# A nanobody at the strand edge of a BMC domain

The surface covered by this nanobody consisted of an exposed β-strand, the loops at its ends and part of a neighboring helix. It belonged to a BMC domain-containing protein from Bacillaceae. All structures and effects on binding described here came from computation rather than measurement.

Target sequence: MRKTVGMIETIGIATAIEATDRMLKTADVKLFQVNKTDPALITTYIAGDVTAVYAAIEVGKQTAEQTGALVAYSVISAADGQTLERLIVE

Starting nanobody sequence: EVQLVESGGGVVQPGGSLRLSCAASGFTVGDNDMYWYRQAAGIERELIASIYASGTITYVDSVKGRFTISRDNSENTMYLQMNSLRAEDTGLYYCTAVVPLQYNPYHESGRRYWGQGTLVTVSS

Co-folded model of the target and the binder:
């Protein structure tokens, strides 16, 4: 099965929670990591099929942008299995 | 290198007008969603106007009918025409975009860039 990884970086925990909740409800994706970097930078990582991850990231971007809190995003399509193992700690 | 530079701020009387410019480099203005924010002293930065890549334009209620956002792709510049200015419009005005940084079949990413801001003062 092809694996795609998405990342969204936001300012503030409240925006991160709302964007993450929306992403998980919108598409069949799995949250696998959340990193916090001071002062309030939150990075959320999801995985799933390519179409599911693109759909989720689009929703996450829109949700965070409602308050101008979107900082960055990334989608890696067809990620190598060794890359995913290192990021996901399989 | 991605860069956004605001200009056109100044001191104006209530009821007056100013036109702000946001000159972009490192990306194409017409291909990206772009935004104007403002920040009055002691409060958080607030969104005031948006122009999407599609051409869709939105405003917050407090500026609707008074401010007009536009862009000129030949100059790679976004504008904010501000009419009927009020004291409450005083603040530092920023333009911003989330700009795609990498396109290839396996990796797509982008990040937010801000200009340094241009000051608008509406004095009675």
């Amino acid at each position: 099965m092809r694996k795609t990884v998405g990342m969204i970086e936001t300012i503030g925990i409240a925006t991160a929670i709302e964007a993450t909740d929306r992403m998980l409800k919108t598409a069949d994706v799995k949250l696998f990591q959340v990193n916090k970097t001071d002062p309030a930078l939150i990075t959320t990582y999801i995985a799933g099929d390519v179409t599911a991850v693109y759909a989720a990231i689009e929703v996450g971007k829109q949700t965070a942008e409602q308050t101008g809190a979107l900082v960055a995003y990334s989608v890696i399509s067809a990620a190598d299995g060794q890359t995913l193992e290192r990021l996901i700690v399989e | 290198e991605v860069q956004l530079v605001e200009s056109g701020g100044g001191v104006v009387q209530p009821g007056g007008s100013l036109r702000l410019s946001c000159a972009a480099s490192g990306f194409t203005v017409g291909d990206n969603d772009m935004y104007w924010y403002r920040q009055a002293a002691g409060i958080e930065r607030e969104l005031i106007a948006s122009i999407y890549a599609s051409g869709t334009i939105t405003y917050v209620d407090s500026v609707k009918g008074r401010f007009t956002i536009s862009r000129d792709n030949s100059e790679n510049t976004m504008y904010l025409q501000m009419n009927s200015l009020r004291a409450e419009d005083t603040g530092l005005y920023y333009c911003t975009a989330v700009v795609p940084l990498q396109y290839n079949p396996y990796h797509e990413s982008g990040r937010r860039y801000w200009g340094q801001g241009t000051l608008v003062t509406v004095s009675s």

Residues are numbered sequentially along each chain, not by an antibody scheme. In the starting model, the binder's CDR3 loop ran antiparallel to the target strand: its Tyr106, Glu108, Gly110 and Arg112 made backbone hydrogen bonds with target Ser77, Val75, Tyr73 and Val71, respectively. Binder Val98 rested on target Leu70 and Tyr73, while binder Tyr35 in CDR1 and Tyr37 in the framework met target Glu65 and Gly68. Each design was built from the incumbent, the best variant so far, and compared with it.

## The CDR3 strand and the end of the helix

V98L+R112T was predicted to improve binding and became the incumbent. Binder Leu98 lay against target Leu70 and Tyr73, as valine had. Thr112 kept the hydrogen bonds to the backbone of target Leu70 and Val71, but gave up arginine's packing on Val71 and its salt bridge with target Glu65. Elsewhere, binder Leu47 reached target Gln66, and binder Glu108 gained packing and a hydrogen bond with target Tyr73. A better overall fit may have outweighed the lost salt bridge, though neither swap could be credited alone.

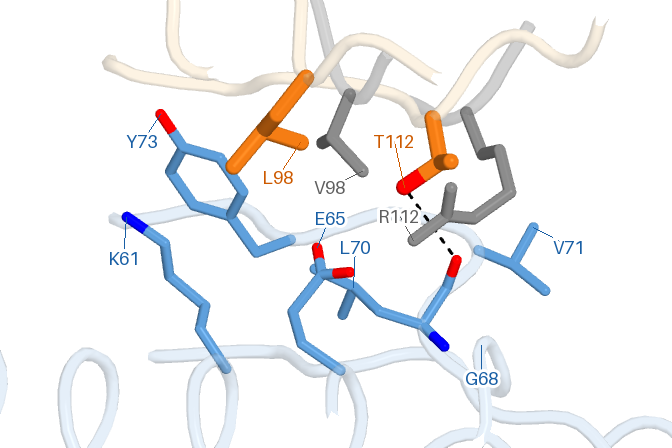
V98L+R112T near target Glu65, Leu70, Val71 and Tyr73, with old side chains in gray, new ones in orange and target residues in blue. The close-ups each come from a single predicted structure, whose polar contacts are dashed; only those that persist from model to model count as bonds in the text.

With Y103R+T112A, predicted binding was weaker. Binder position 103 had no steady target contact before or after. Ala112 still paired with target Val71 but, lacking a hydroxyl, lost the hydrogen bond to the target Leu70 backbone, a plausible source of the cost. Binder Glu108 also let go of target Tyr73.

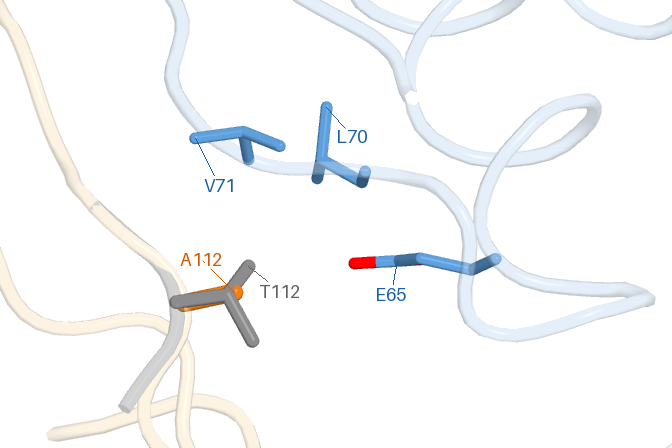
T112A beside target Glu65, Leu70 and Val71.

Y35P+G110L was far inferior by the score. The binder could not be placed reliably, so its new contacts were unknown. Its Tyr35 had rested on target Glu65, and its Gly110 had paired with target Tyr73. Proline lacks a backbone NH and may have disturbed the nanobody's own sheet, but its effect could not be separated from the leucine's.

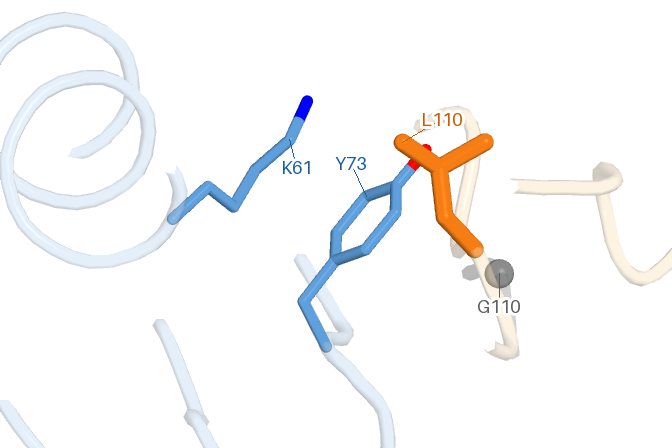
G110L near target Lys61 and Tyr73, with the variant laid onto the earlier design's pose.

R111Y+T112N was predicted to bind much worse. Binder Tyr111 packed against target Val71, where arginine had only grazed Val71 and Ala72, and binder Arg45 gained a hydrogen bond to the target Gly68 backbone. Asn112 stayed paired with Val71 but lost the bond to target Leu70. These modest changes did not readily explain so large a drop.

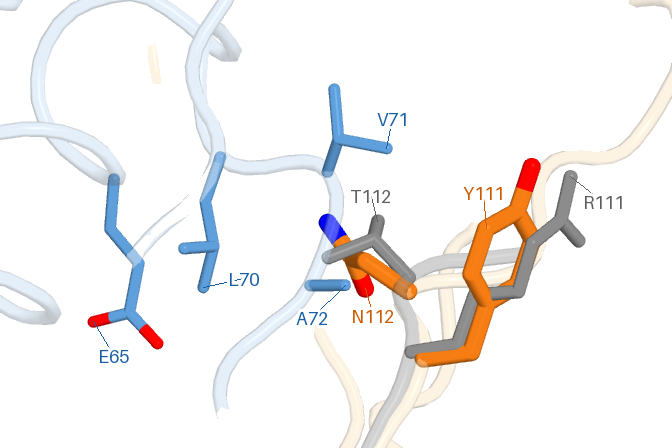
R111Y+T112N beside target Leu70, Val71 and Ala72.

## Along the paired backbones

E108F+S109I was predicted to be severely damaging, and no trustworthy arrangement of the complex emerged. In the incumbent, binder Glu108 hydrogen-bonded to target Tyr54 and Tyr73, while binder Ser109 lay against target Ser74. Phenylalanine has no polar group to offer those tyrosines, which may have mattered, although isoleucine added bulk next door at the same time.

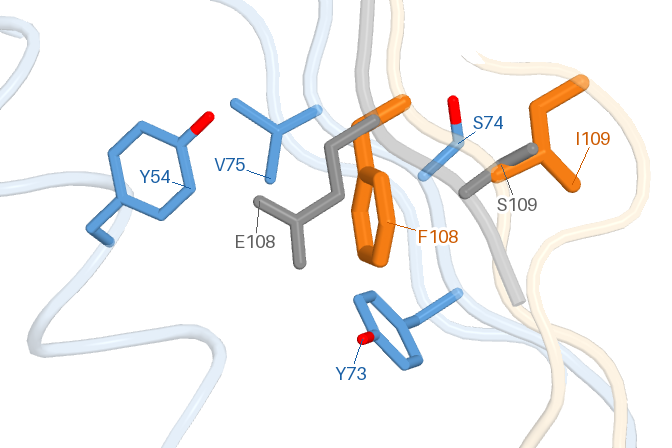
E108F+S109I with target Tyr54, Tyr73, Ser74 and Val75.

The double alanine swap Y35A+Y106A was predicted to impair binding. Binder Ala106 preserved the backbone bond with target Ser77, which needed no ring. Ala35 no longer reached target Glu65, and although binder Asp33 now touched that residue, binder Tyr37 lost its hydrogen bond to the Glu65 backbone. Binder Glu108 also parted from target Tyr73. The contacts pointed more toward position 35 than 106, without isolating it.

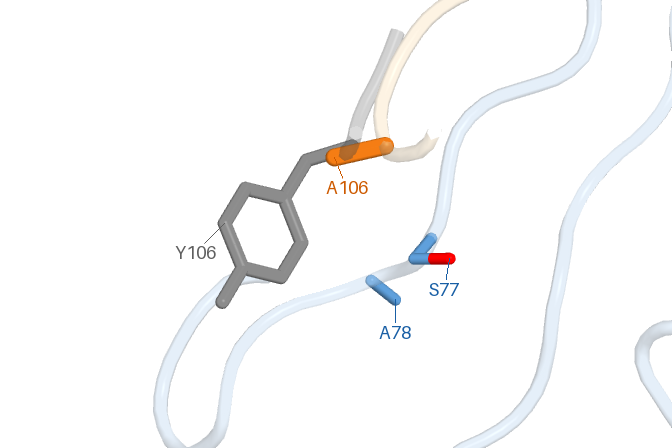
Y106A next to target Ser77 and Ala78.

For E108I+T112L, predicted binding was much weaker, and the binder's placement was uncertain. Both swaps put hydrocarbon where a polar residue had made hydrogen bonds, from binder Glu108 to target Tyr54 and Tyr73 and from binder Thr112 to the target Leu70 backbone. Removing both polar groups may have loosened the strand pairing.

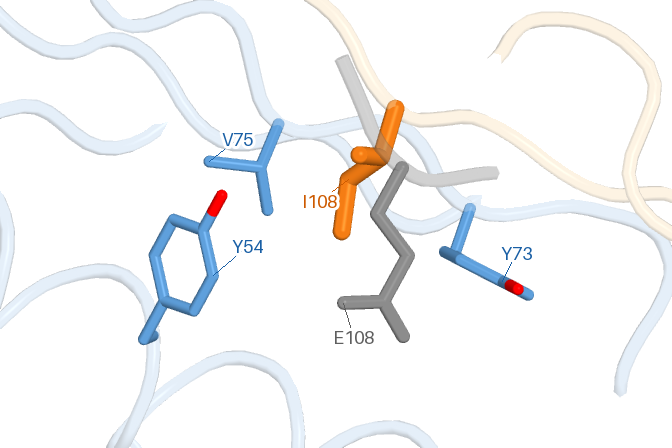
E108I among target Tyr54, Tyr73 and Val75.

## Around target Leu70 and Tyr73

L98D+G110M was predicted to impair binding greatly and gave no dependable model of the complex. Binder Leu98 had covered target Leu70 and Tyr73, a largely nonpolar patch where burying aspartate's charge would probably be costly. What methionine did in place of binder Gly110, the backbone partner of Tyr73, remained unknown.

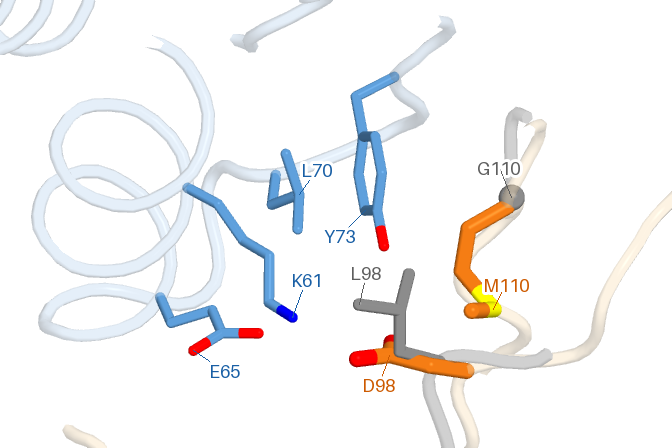
L98D+G110M near target Lys61, Glu65, Leu70 and Tyr73.

By the score, G110I+T112W was far inferior, with a binding geometry too uncertain to read. Binder Gly110 and Thr112 had both paired with the target strand, at Tyr73 and Val71. A β-branched isoleucine and a large indole may have been hard to accommodate together, and the threonine hydroxyl was gone as well.

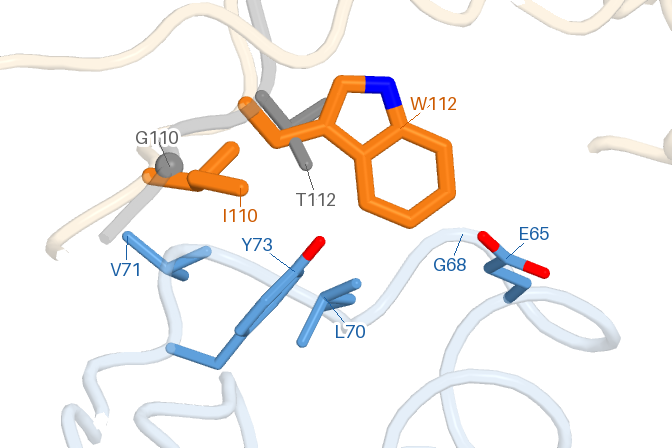
G110I+T112W alongside target Leu70, Val71 and Tyr73.

The Y35R+T112L design was predicted to bind worse. Binder Arg35 kept tyrosine's packing against target Glu65 and added a salt bridge to it. Leu112 remained paired with target Val71 but traded the hydrogen bond to target Leu70 for nonpolar contact, and binder Glu108 lost its hydrogen bond to target Tyr73. The new charge pair apparently did not make up for what was removed.

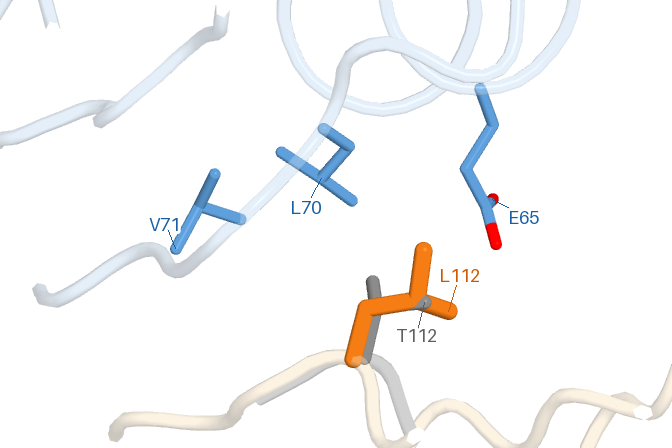
T112L next to target Glu65, Leu70 and Val71.

E108S+G110L was predicted to be damaging. Binder Ser108 held the backbone bond with target Val75 but fell short of target Tyr54 and Tyr73. Leu110 kept glycine's pairing with Tyr73 and also packed against it, showing that a side chain could fit there. Binder Asp33 and Leu98 reached target Lys61, and binder Ser109 replaced His107 in hydrogen-bonding to target Ser74 while losing its own packing there. The loss of glutamate's contacts plausibly outweighed the gains.

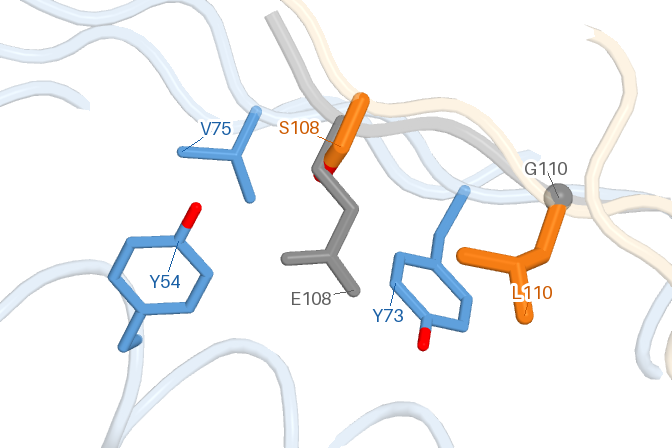
E108S+G110L with target Tyr54, Tyr73 and Val75.

Predicted binding was far weaker after L98W+Y106M, and the model did not settle on a credible complex. Tryptophan may have been too large for the space binder Leu98 occupied against target Leu70 and Tyr73. Binder Tyr106 had held target Ser77 through its backbone, as methionine in principle could, but that swap could not be cleared.

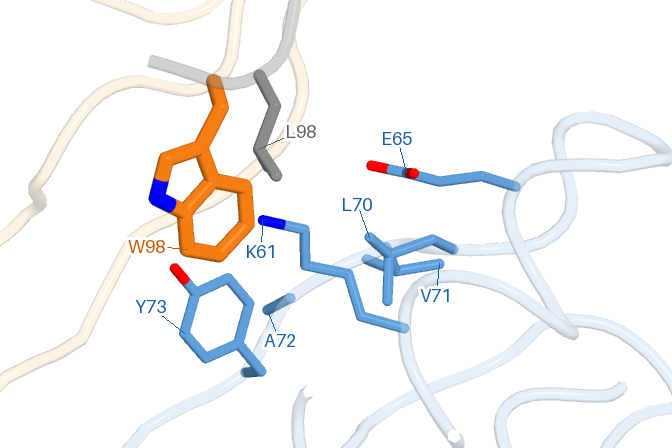
L98W amid target Lys61, Glu65, Leu70 and Tyr73.

## Both faces of the strand

R111V+T112L was predicted to be highly damaging, leaving no reliable contacts to inspect. Binder Arg111 had only brushed target Val71 and Ala72, whereas binder Thr112 had hydrogen-bonded to the target Leu70 backbone. Since T112L had still allowed a defined complex alongside Y35R, the valine may have added to the harm.

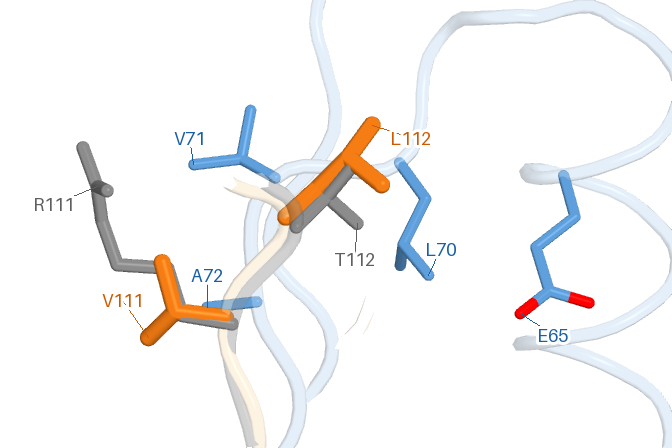
R111V+T112L near target Leu70, Val71 and Ala72.

E108H+T112N was inferior by the score. Both binder positions stayed paired with the target strand. His108 hydrogen-bonded to and packed against target Tyr54, but lacked glutamate's contacts with target Tyr73. Asn112 kept the bond to target Leu70 this time and added one to target Glu65. With so much preserved, the contacts offered no clear explanation.

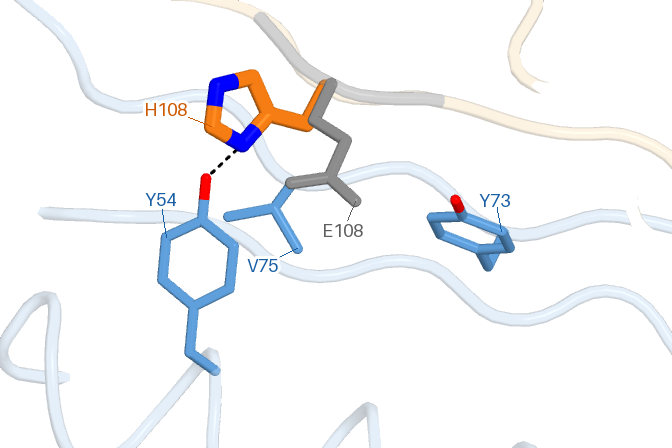
E108H facing target Tyr54, Tyr73 and Val75.

The design carrying E108Y+S109D was predicted to bind far worse. Binder Tyr108 packed against target Tyr54, Tyr73 and Val75, and exchanged glutamate's hydrogen bonds to the tyrosines for bonds to target Glu58 and Lys61. Asp109 kept serine's packing on target Ser74 and hydrogen-bonded to it, while binder His107 lost its bond there. The plentiful contacts did not account for the result, though stripping water from aspartate could have been a hidden cost.

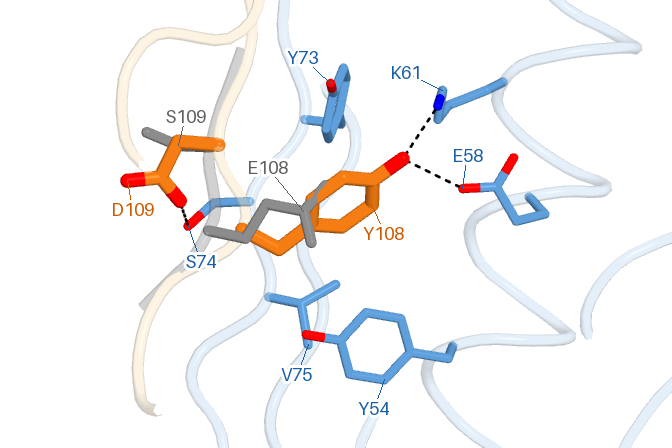
E108Y+S109D among target Tyr54, Glu58, Lys61, Tyr73 and Ser74.

L98Y+S109F was predicted to impair binding sharply, and the binder's position could not be established. Aromatic rings replaced binder Leu98, which had lain on target Leu70 and Tyr73, and binder Ser109, which had lain on target Ser74. Crowding at 98 would fit the earlier tryptophan result, although neither ring was tested there alone.

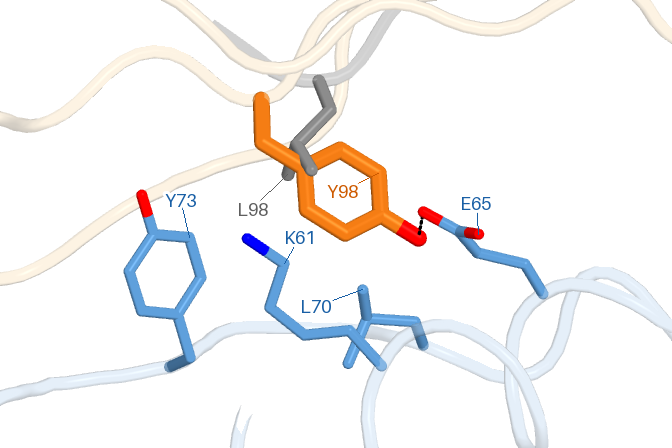
L98Y near target Lys61, Glu65, Leu70 and Tyr73.

The single swap G110Y was predicted to be advantageous and was carried forward. Binder Tyr110 retained the backbone bond with target Tyr73 and packed against that residue, covering surface that glycine could not. Binder Asp33 gained a salt bridge with target Lys61, which binder Leu98 now touched too. Binder Ser109 took over from His107 in hydrogen-bonding to target Ser74. Binder Glu108 lost its contacts with Tyr73, suggesting that they were dispensable once the new ring was present.

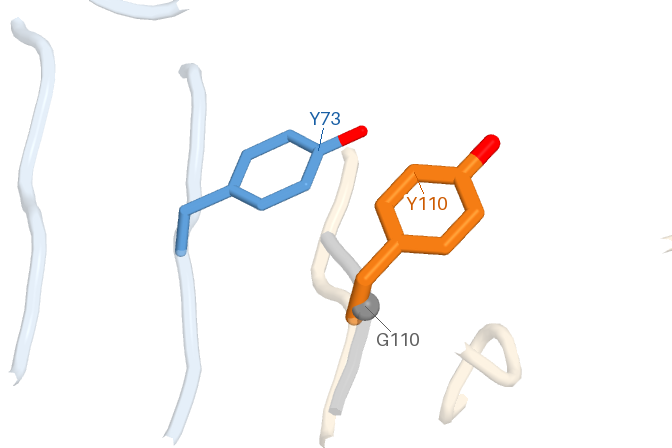
G110Y against target Tyr73.

On this new incumbent, R111G made predicted binding weaker. Binder Arg111 had merely skimmed target Glu9, Val71 and Ala72; glycine still skimmed the latter two, and binder Thr112 gained packing on Val71. Direct contacts explained little. Glycine may have made the strand too flexible, or removed a weak attraction to Glu9.

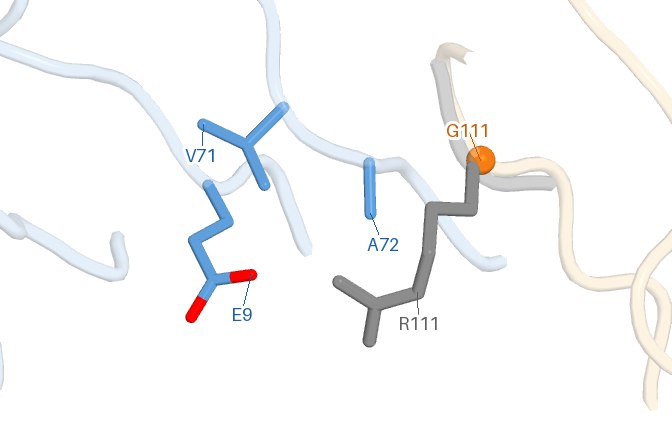
R111G near target Glu9, Val71 and Ala72.

With P100R+S109L, predicted binding was stronger, and both swaps were kept. Neither proline nor arginine at binder position 100 touched the target steadily. Leu109 gave up serine's hydrogen bond to target Ser74 and made only glancing contact with it and target Tyr73. Binder Glu108, however, gained packing on target Tyr54 and a backbone hydrogen bond to Ser74. The benefit may have come indirectly from the loop's shape, and could not be assigned to either swap.

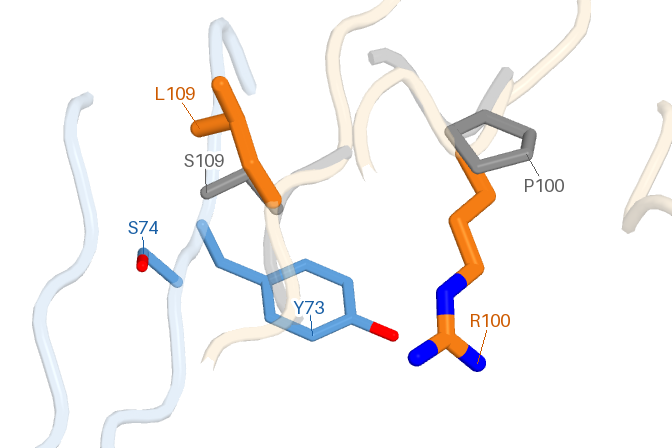
P100R+S109L with target Tyr73 and Ser74.

## The interface as a whole

The best design combined V98L+P100R+S109L+G110Y+R112T. It was far superior to the start by the score, and its interface was predicted with moderate confidence.

Final nanobody sequence: EVQLVESGGGVVQPGGSLRLSCAASGFTVGDNDMYWYRQAAGIERELIASIYASGTITYVDSVKGRFTISRDNSENTMYLQMNSLRAEDTGLYYCTALVRLQYNPYHELYRTYWGQGTLVTVSS

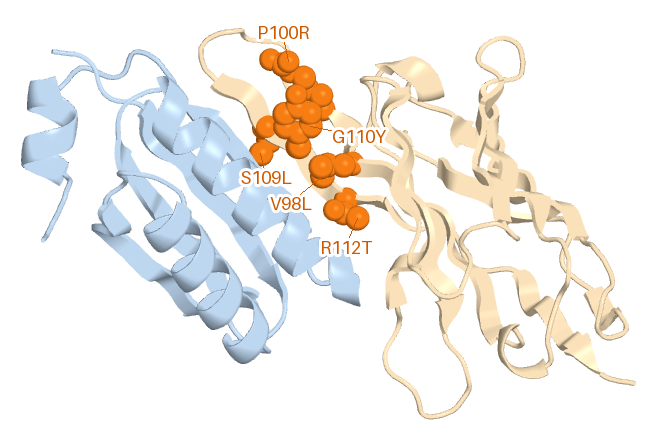
The whole final complex, with the target in pale blue, the binder in pale orange and the side chains that differ from the start as orange spheres.

The predictions favored a binder that extended the target's sheet, pairing CDR3 positions 106, 108, 110 and 112 with target Ser77, Val75, Tyr73 and Val71. On that backbone they preferred glutamate at 108 to hydrogen-bond with target Tyr54, tyrosine at 110 to cover target Tyr73, and a small, polar threonine at 112 to reach the target Leu70 backbone. Of the retained swaps, only G110Y was tested alone.

Beside the strand, they favored a medium-sized aliphatic residue, leucine, at binder position 98 against target Lys61, Leu70 and Tyr73. Binder Tyr35 and Tyr37 held target Glu65, binder Asp33 paired with the charge of target Lys61, and binder His107 met target Ser74 and Ile76. Binder Arg111 was worth keeping despite its faint contact.

The predictions disfavored glycine at binder position 111 and, on the evidence of paired swaps, aspartate or large rings at 98 and the tested replacements of Tyr35, Glu108 and Thr112. Extra contacts alone were a poor guide to predicted binding, since several designs added packing or a salt bridge and still fell behind the incumbent.